An antibody Fv against a DUF2283 domain protein

We start with an antibody Fv lying across the strands and loops of a DUF2283 domain-containing protein from the TACK group. Every structure here is predicted, and every outcome is computed from those structures rather than measured.

The target sequence is: MIRVEYDSKADAMYIWLRKARYEISEELAENVIIDLDKRGRIIGIEILDISKALGEDLVNKIINTEKLVAKS

The starting heavy and light chains are: VH: EVKLVESGGGLGQPGGSLRLSCATSGFNIGLYNMNWARQPPGKALEWLGFIKGFYEGETTEYSASVKGRFTISRDNSQGILYLQMNTLRAEDSATYYCARSTKRQMSYWGQGTSVTVSS VL: DVLMTQTPLSLPVSLGDQASISCRFSQSVESPGGVNYPEWYLQKSGQSPKLLIYKGSRRLSGVPDRFSGSGSGTDFTLKISRVEAEDLGVYYCFQNYYVPYTFGGGTKLEIK

Numbering runs sequentially along each chain. Heavy CDR-H2 rests against target R3, W16 and K19, while CDR-H3 reaches target D7, Y14 and D35. Light CDR-L1 lies along target I24 to E27, and CDR-L2 touches the target's K9–A10 loop and its E46 and D49.

Our first trial is light R58Y, in CDR-L2. The arginine forms a salt bridge with target D49, hydrogen bonds to N31 and the E30 backbone, and lies against L48. Introduced into this binder, R58Y is predicted to be neutral for binding. Tyrosine keeps the N31 bond and rests on L48 and D49, so the salt bridge seems dispensable. We keep the arginine.

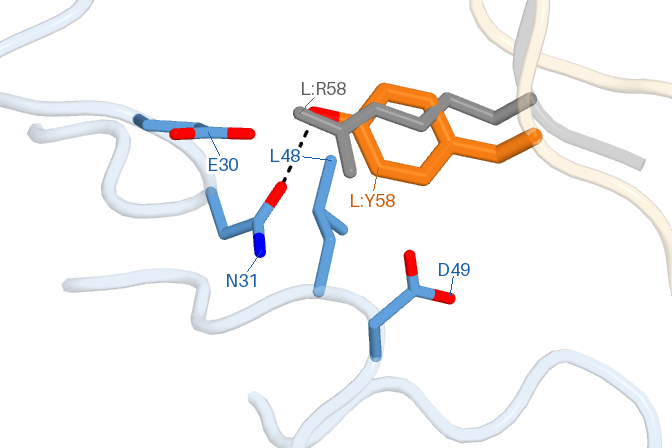
Light R58Y beside target E30, N31, L48 and D49, with the old side chain gray, the new one orange and the target blue. Dashes in these pictures mark polar contacts in a single prediction; the discussion ignores those that don't recur across predictions.

Next is light Y54K, in the framework. The tyrosine covers target A10 and hydrogen bonds to its backbone. The computed call is much worse. No reliable pose emerges, so we can only infer that a flexible, charged lysine is a poor stand-in for a ring against this small nonpolar residue.

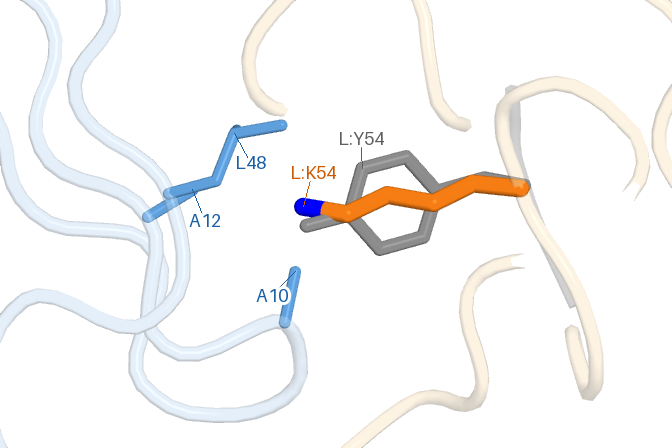
Light Y54K, overlaid on the earlier pose, near target A10, A12 and L48.

Now we pair heavy S107D with light L60V. The serine, in CDR-H3, hydrogen bonds to target D7 and touches K9; the leucine, in CDR-L2, sits against target K9 and A10. Basically, the pair pushes predicted binding sharply downward. The model cannot place the variant with confidence. An aspartate beside target D7 may be repelled, but the shorter valine could also contribute.

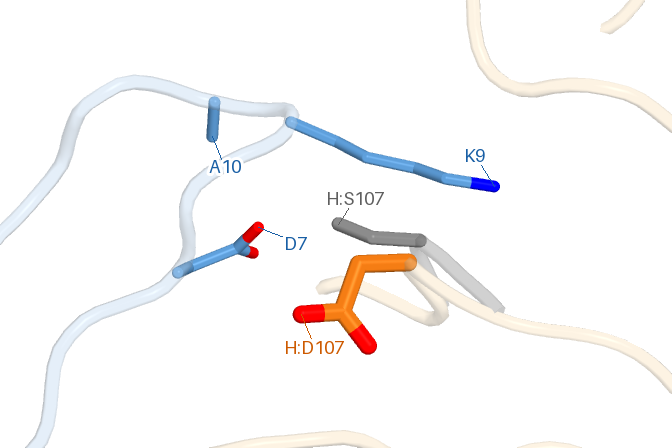
Heavy S107D, overlaid on the earlier pose, near target D7, K9 and A10.

The binder is next changed by light S61D, where the CDR-L2 serine hydrogen bonds to the backbone of target K9. What follows for predicted binding is no net effect. Aspartate retains the bond between the two backbones, which may be the part that matters. The starting design remains the best so far.

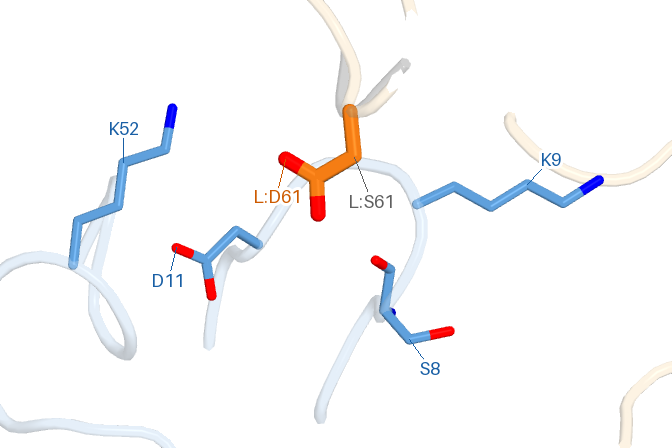
Light S61D near target S8, K9, D11 and K52.

Consider heavy L31R/T102G. L31, in CDR-H1, only grazes target E5, and T102, in CDR-H3, rests on target D7. If we introduce both, we expect much looser binding. There is no dependable pose to inspect. Glycine removes a side chain and may loosen the loop, though we cannot separate its effect from the arginine's.

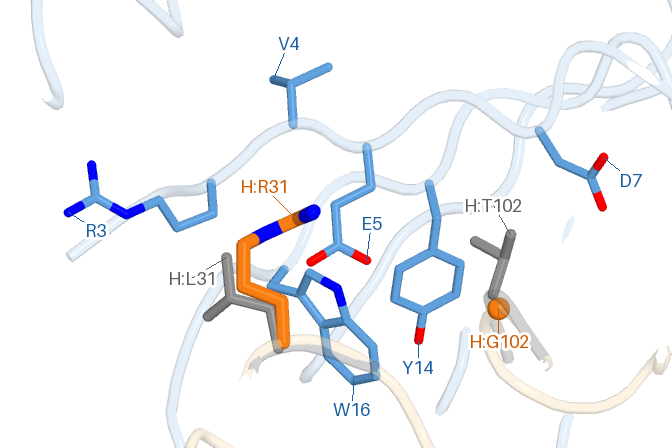
Heavy L31R/T102G, overlaid on the earlier pose, near target R3, V4, E5, D7, Y14 and W16.

Now take heavy T102L alone, replacing that same threonine against target D7. We classify this mutant as predicted to enhance affinity. Leucine spreads across target E5, Y6, D7 and Y14, and heavy Y32 gains a hydrogen bond to E5, although CDR-L1 gives up some contact. The longer nonpolar side chain probably fills space over the strands that threonine leaves open. This becomes the best design so far.

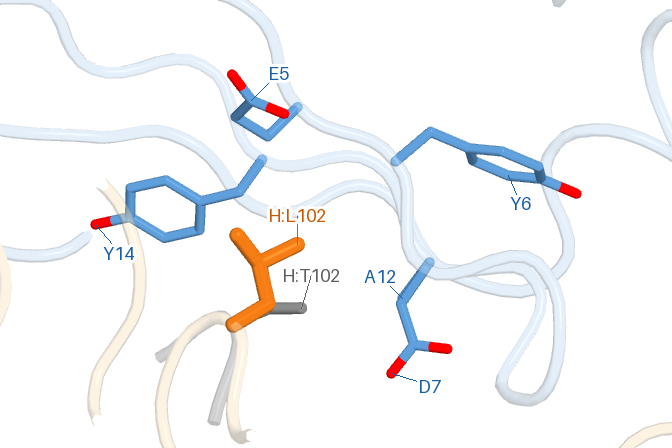
Heavy T102L against target E5, Y6, D7, A12 and Y14.

From there we try heavy L102F, exchanging the leucine on target E5, Y6, D7 and Y14 for a ring. In the model, this is a major setback for binding. Phenylalanine keeps E5 and Y14 but loses Y6 and D7, and heavy Y55 loses its backbone bond to target A20. The site seems to suit leucine's size and branched shape better than a rigid ring.

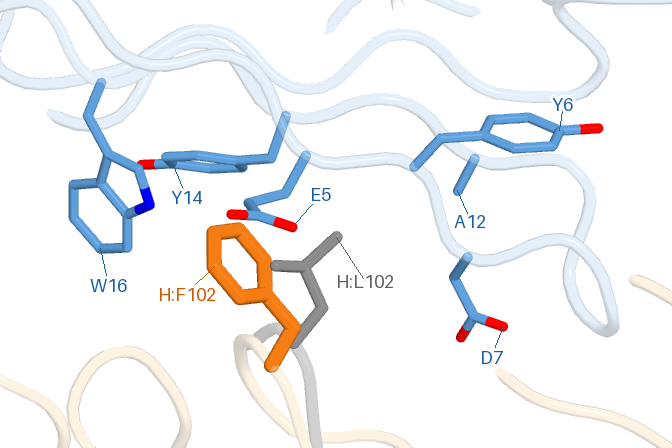
Heavy L102F near target E5, Y6, D7, A12, Y14 and W16.

Heavy E56H/L102W changes that leucine again, along with a CDR-H2 glutamate lying against target W16. The predicted call is far worse. No trustworthy pose results. Excess bulk at heavy 102 would agree with the phenylalanine result, but the histidine may share the responsibility.

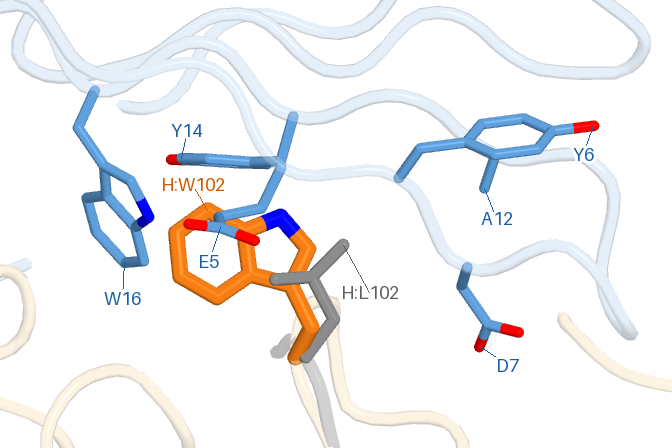
Heavy L102W, overlaid on the earlier pose, near target E5, Y6, D7, A12, Y14 and W16.

Next comes heavy L31Y/F54W. In the best design so far, L31 touches target R3, and F54, in CDR-H2, touches target K19. This pair moves predicted binding upward. The new rings keep the same partners, while a few light-chain contacts drop away, so the contacts alone do not explain the gain. Broader rings may cover the long arginine and lysine side chains better. We carry both forward, without knowing which matters more.

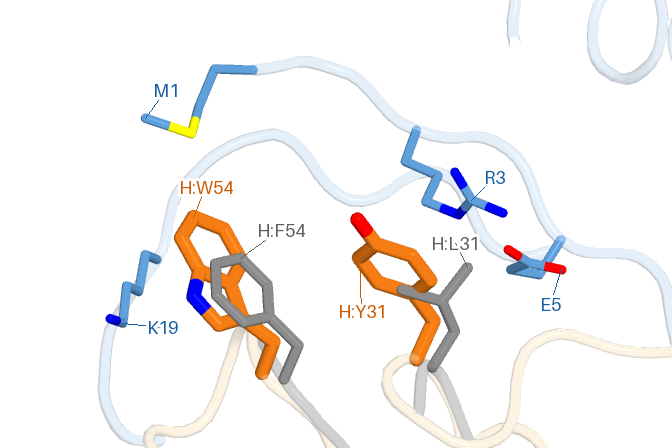
Heavy L31Y/F54W near target M1, R3, E5 and K19.

We then make light S61T, where the serine now bonds to the backbones of target S8 and K9. The computed consequence for binding is essentially nothing. Threonine reproduces those contacts, and its extra methyl apparently adds little. Serine stays.

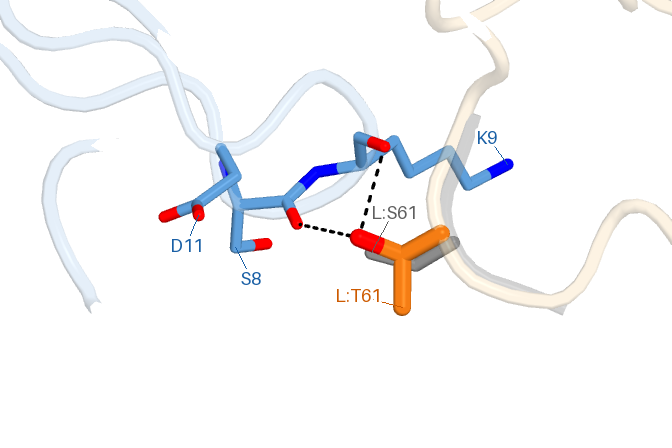
Light S61T near target S8, K9 and D11.

Now consider heavy Y31R/Y55L. Y31 lies on target R3. Y55, in CDR-H2, contacts target R3, W16, R18 and K19 and bonds to the backbones of M1 and A20. With both substitutions, the model gives us looser binding. Arginine gains salt bridges to target E5 and E66 but sits near the positive R3. Leucine holds only R3 and W16, and heavy W54 leaves K19. Either the repulsion or the lost ring could outweigh the new bridges.

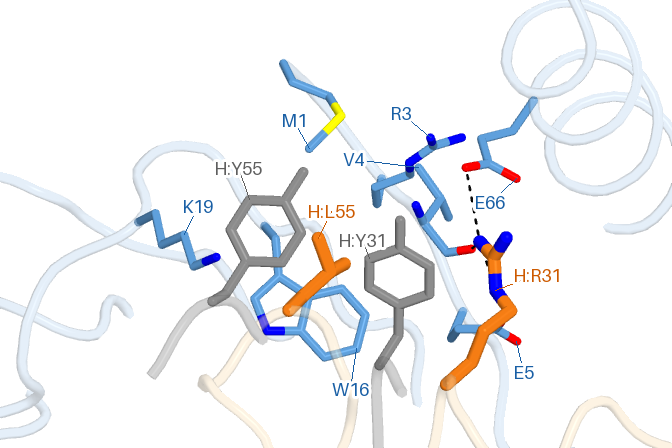
Heavy Y31R/Y55L near target M1, R3, V4, E5, W16, K19 and E66.

Heavy Y31F removes just the hydroxyl from the tyrosine on target R3. Its predicted classification is affinity-neutral. Phenylalanine makes the same contact, suggesting that the hydroxyl contributes little. We retain tyrosine.

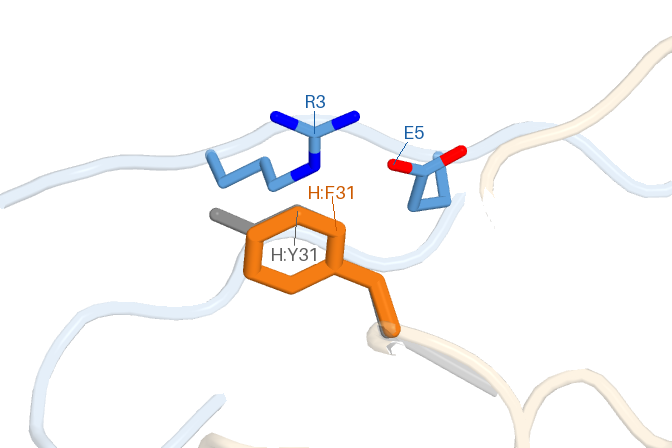
Heavy Y31F near target R3 and E5.

Light L60N replaces the leucine against target K9 and A10. Introduced here, it is a predicted setback for binding. Asparagine still touches K9 and gains a hydrogen bond to the A10 backbone, but no longer packs against A10. Nonpolar cover seems more valuable here than that bond.

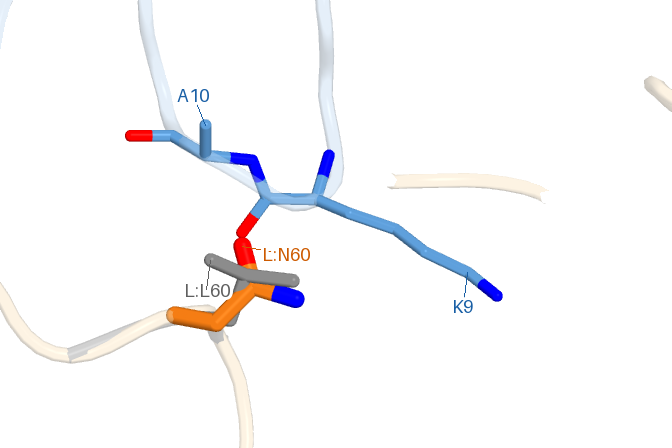
Light L60N beside target K9 and A10.

Next is heavy G57F, at a CDR-H2 glycine with no consistent contact with the target. The computed call is better. The ring settles against target K19, A20 and R21, probably adding buried surface along a loop that its neighbours already hold. This is now the best design so far.

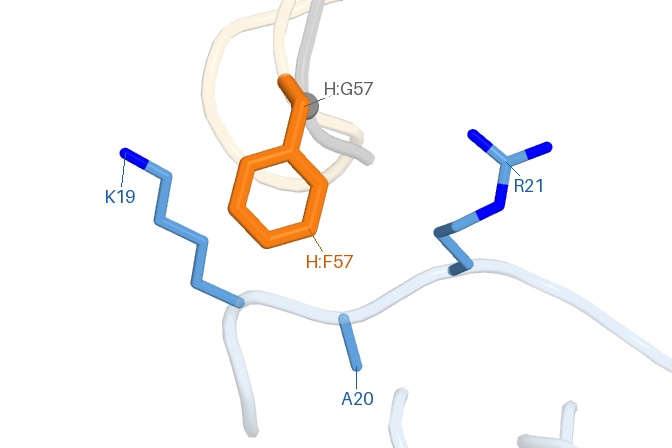
Heavy G57F against target K19, A20 and R21.

We return to heavy Y55, which spans target R3, W16, R18 and K19 and bonds to M1 and A20, and try Y55F. Basically, predicted binding stays where it is. The hydrogen bond to the M1 backbone gives way to simple contact, and the rest holds, so the ring appears to do the work. Tyrosine stays.

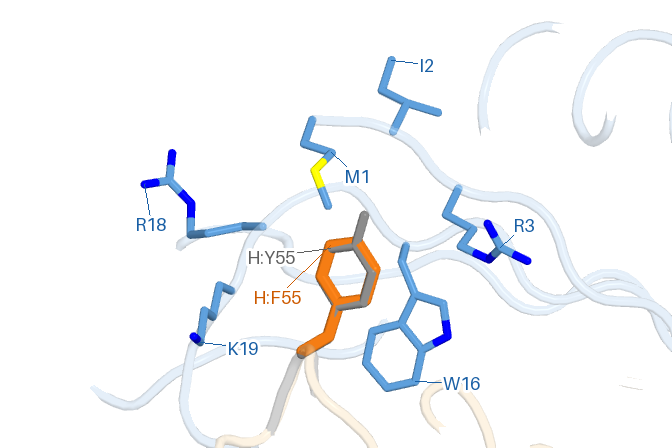
Heavy Y55F near target M1, I2, R3, W16, R18 and K19.

Heavy Y55R puts a charge in place of that same widely connected tyrosine. What follows is a large predicted impairment of binding. Arginine keeps target M1, R3 and W16 but loses R18, K19 and the A20 backbone bond. It lacks the ring, and its positive charge is likely unwelcome among these basic residues.

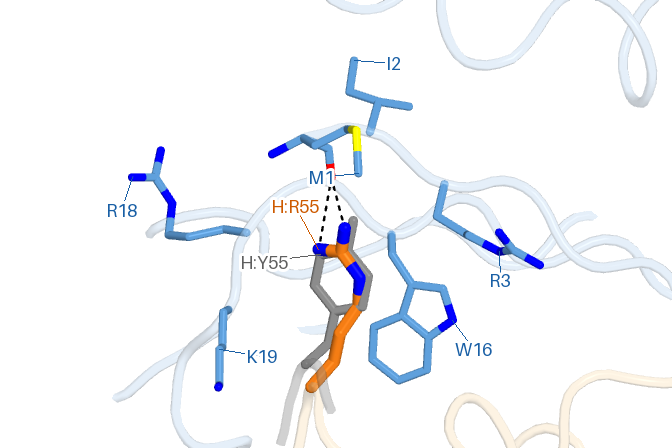
Heavy Y55R near target M1, I2, R3, W16, R18 and K19.

Heavy Y55F/E56L changes that tyrosine together with the glutamate beside it on target W16. If we introduce the pair, we expect far looser binding. Phenylalanine retains only W16, leucine moves to target Y22, and CDR-H3 loses contacts with target Y6 and D7. Since Y55F alone is tolerated, the evidence points to E56L, at least in this combination. The contacts do not show why glutamate matters, though its charge may suit the basic surroundings.

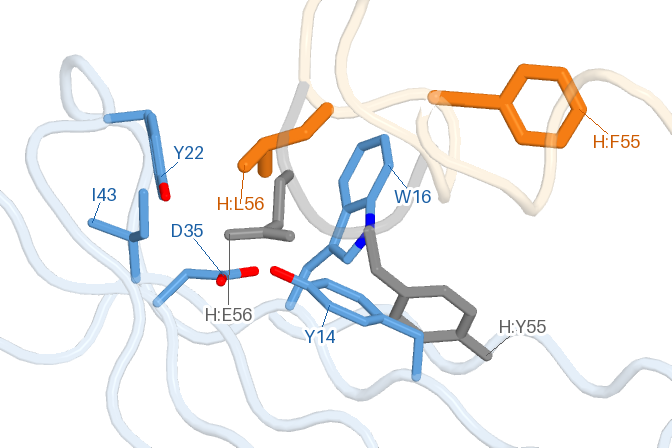
Heavy Y55F/E56L near target Y14, W16, Y22, D35 and I43, with the old binder overlaid on the new pose.

The best design overall carries heavy L31Y/F54W/G57F/T102L and the original light chain. It is predicted to bind far better than the start, with a confidently modelled interface.

Its sequence is: VH: EVKLVESGGGLGQPGGSLRLSCATSGFNIGYYNMNWARQPPGKALEWLGFIKGWYEFETTEYSASVKGRFTISRDNSQGILYLQMNTLRAEDSATYYCARSLKRQMSYWGQGTSVTVSS VL: DVLMTQTPLSLPVSLGDQASISCRFSQSVESPGGVNYPEWYLQKSGQSPKLLIYKGSRRLSGVPDRFSGSGSGTDFTLKISRVEAEDLGVYYCFQNYYVPYTFGGGTKLEIK

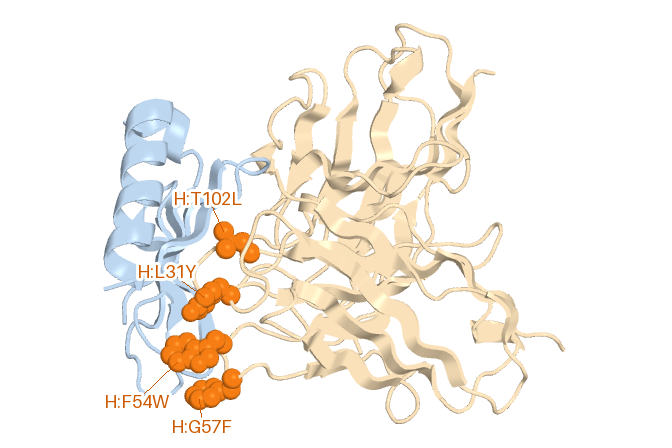
The final complex, with the target pale blue, the binder pale orange and the changed side chains as orange spheres.

So what does this target want? The predictions favor aromatic cover over its R3, W16 and K19–R21 surface, supplied by heavy 31, 54, 55 and 57. Tyrosine and phenylalanine serve about equally at heavy 31 and 55. Over target E5–D7 and Y14, they favor leucine at heavy 102, ahead of both threonine and a ring.

At the target's D7–A10 stretch, they favor keeping light Y54, light L60 and, on less direct evidence, heavy S107. Light 58 and 61 tolerate the alternatives tried. The salt bridges from heavy K103 to target D35 and from light K55 to target E46 are present in the final model but untested.

The predictions argue against positive charge at heavy 55 or light 54, against replacing heavy E56 with leucine, and against giving up nonpolar cover at light 60 for a hydrogen bond.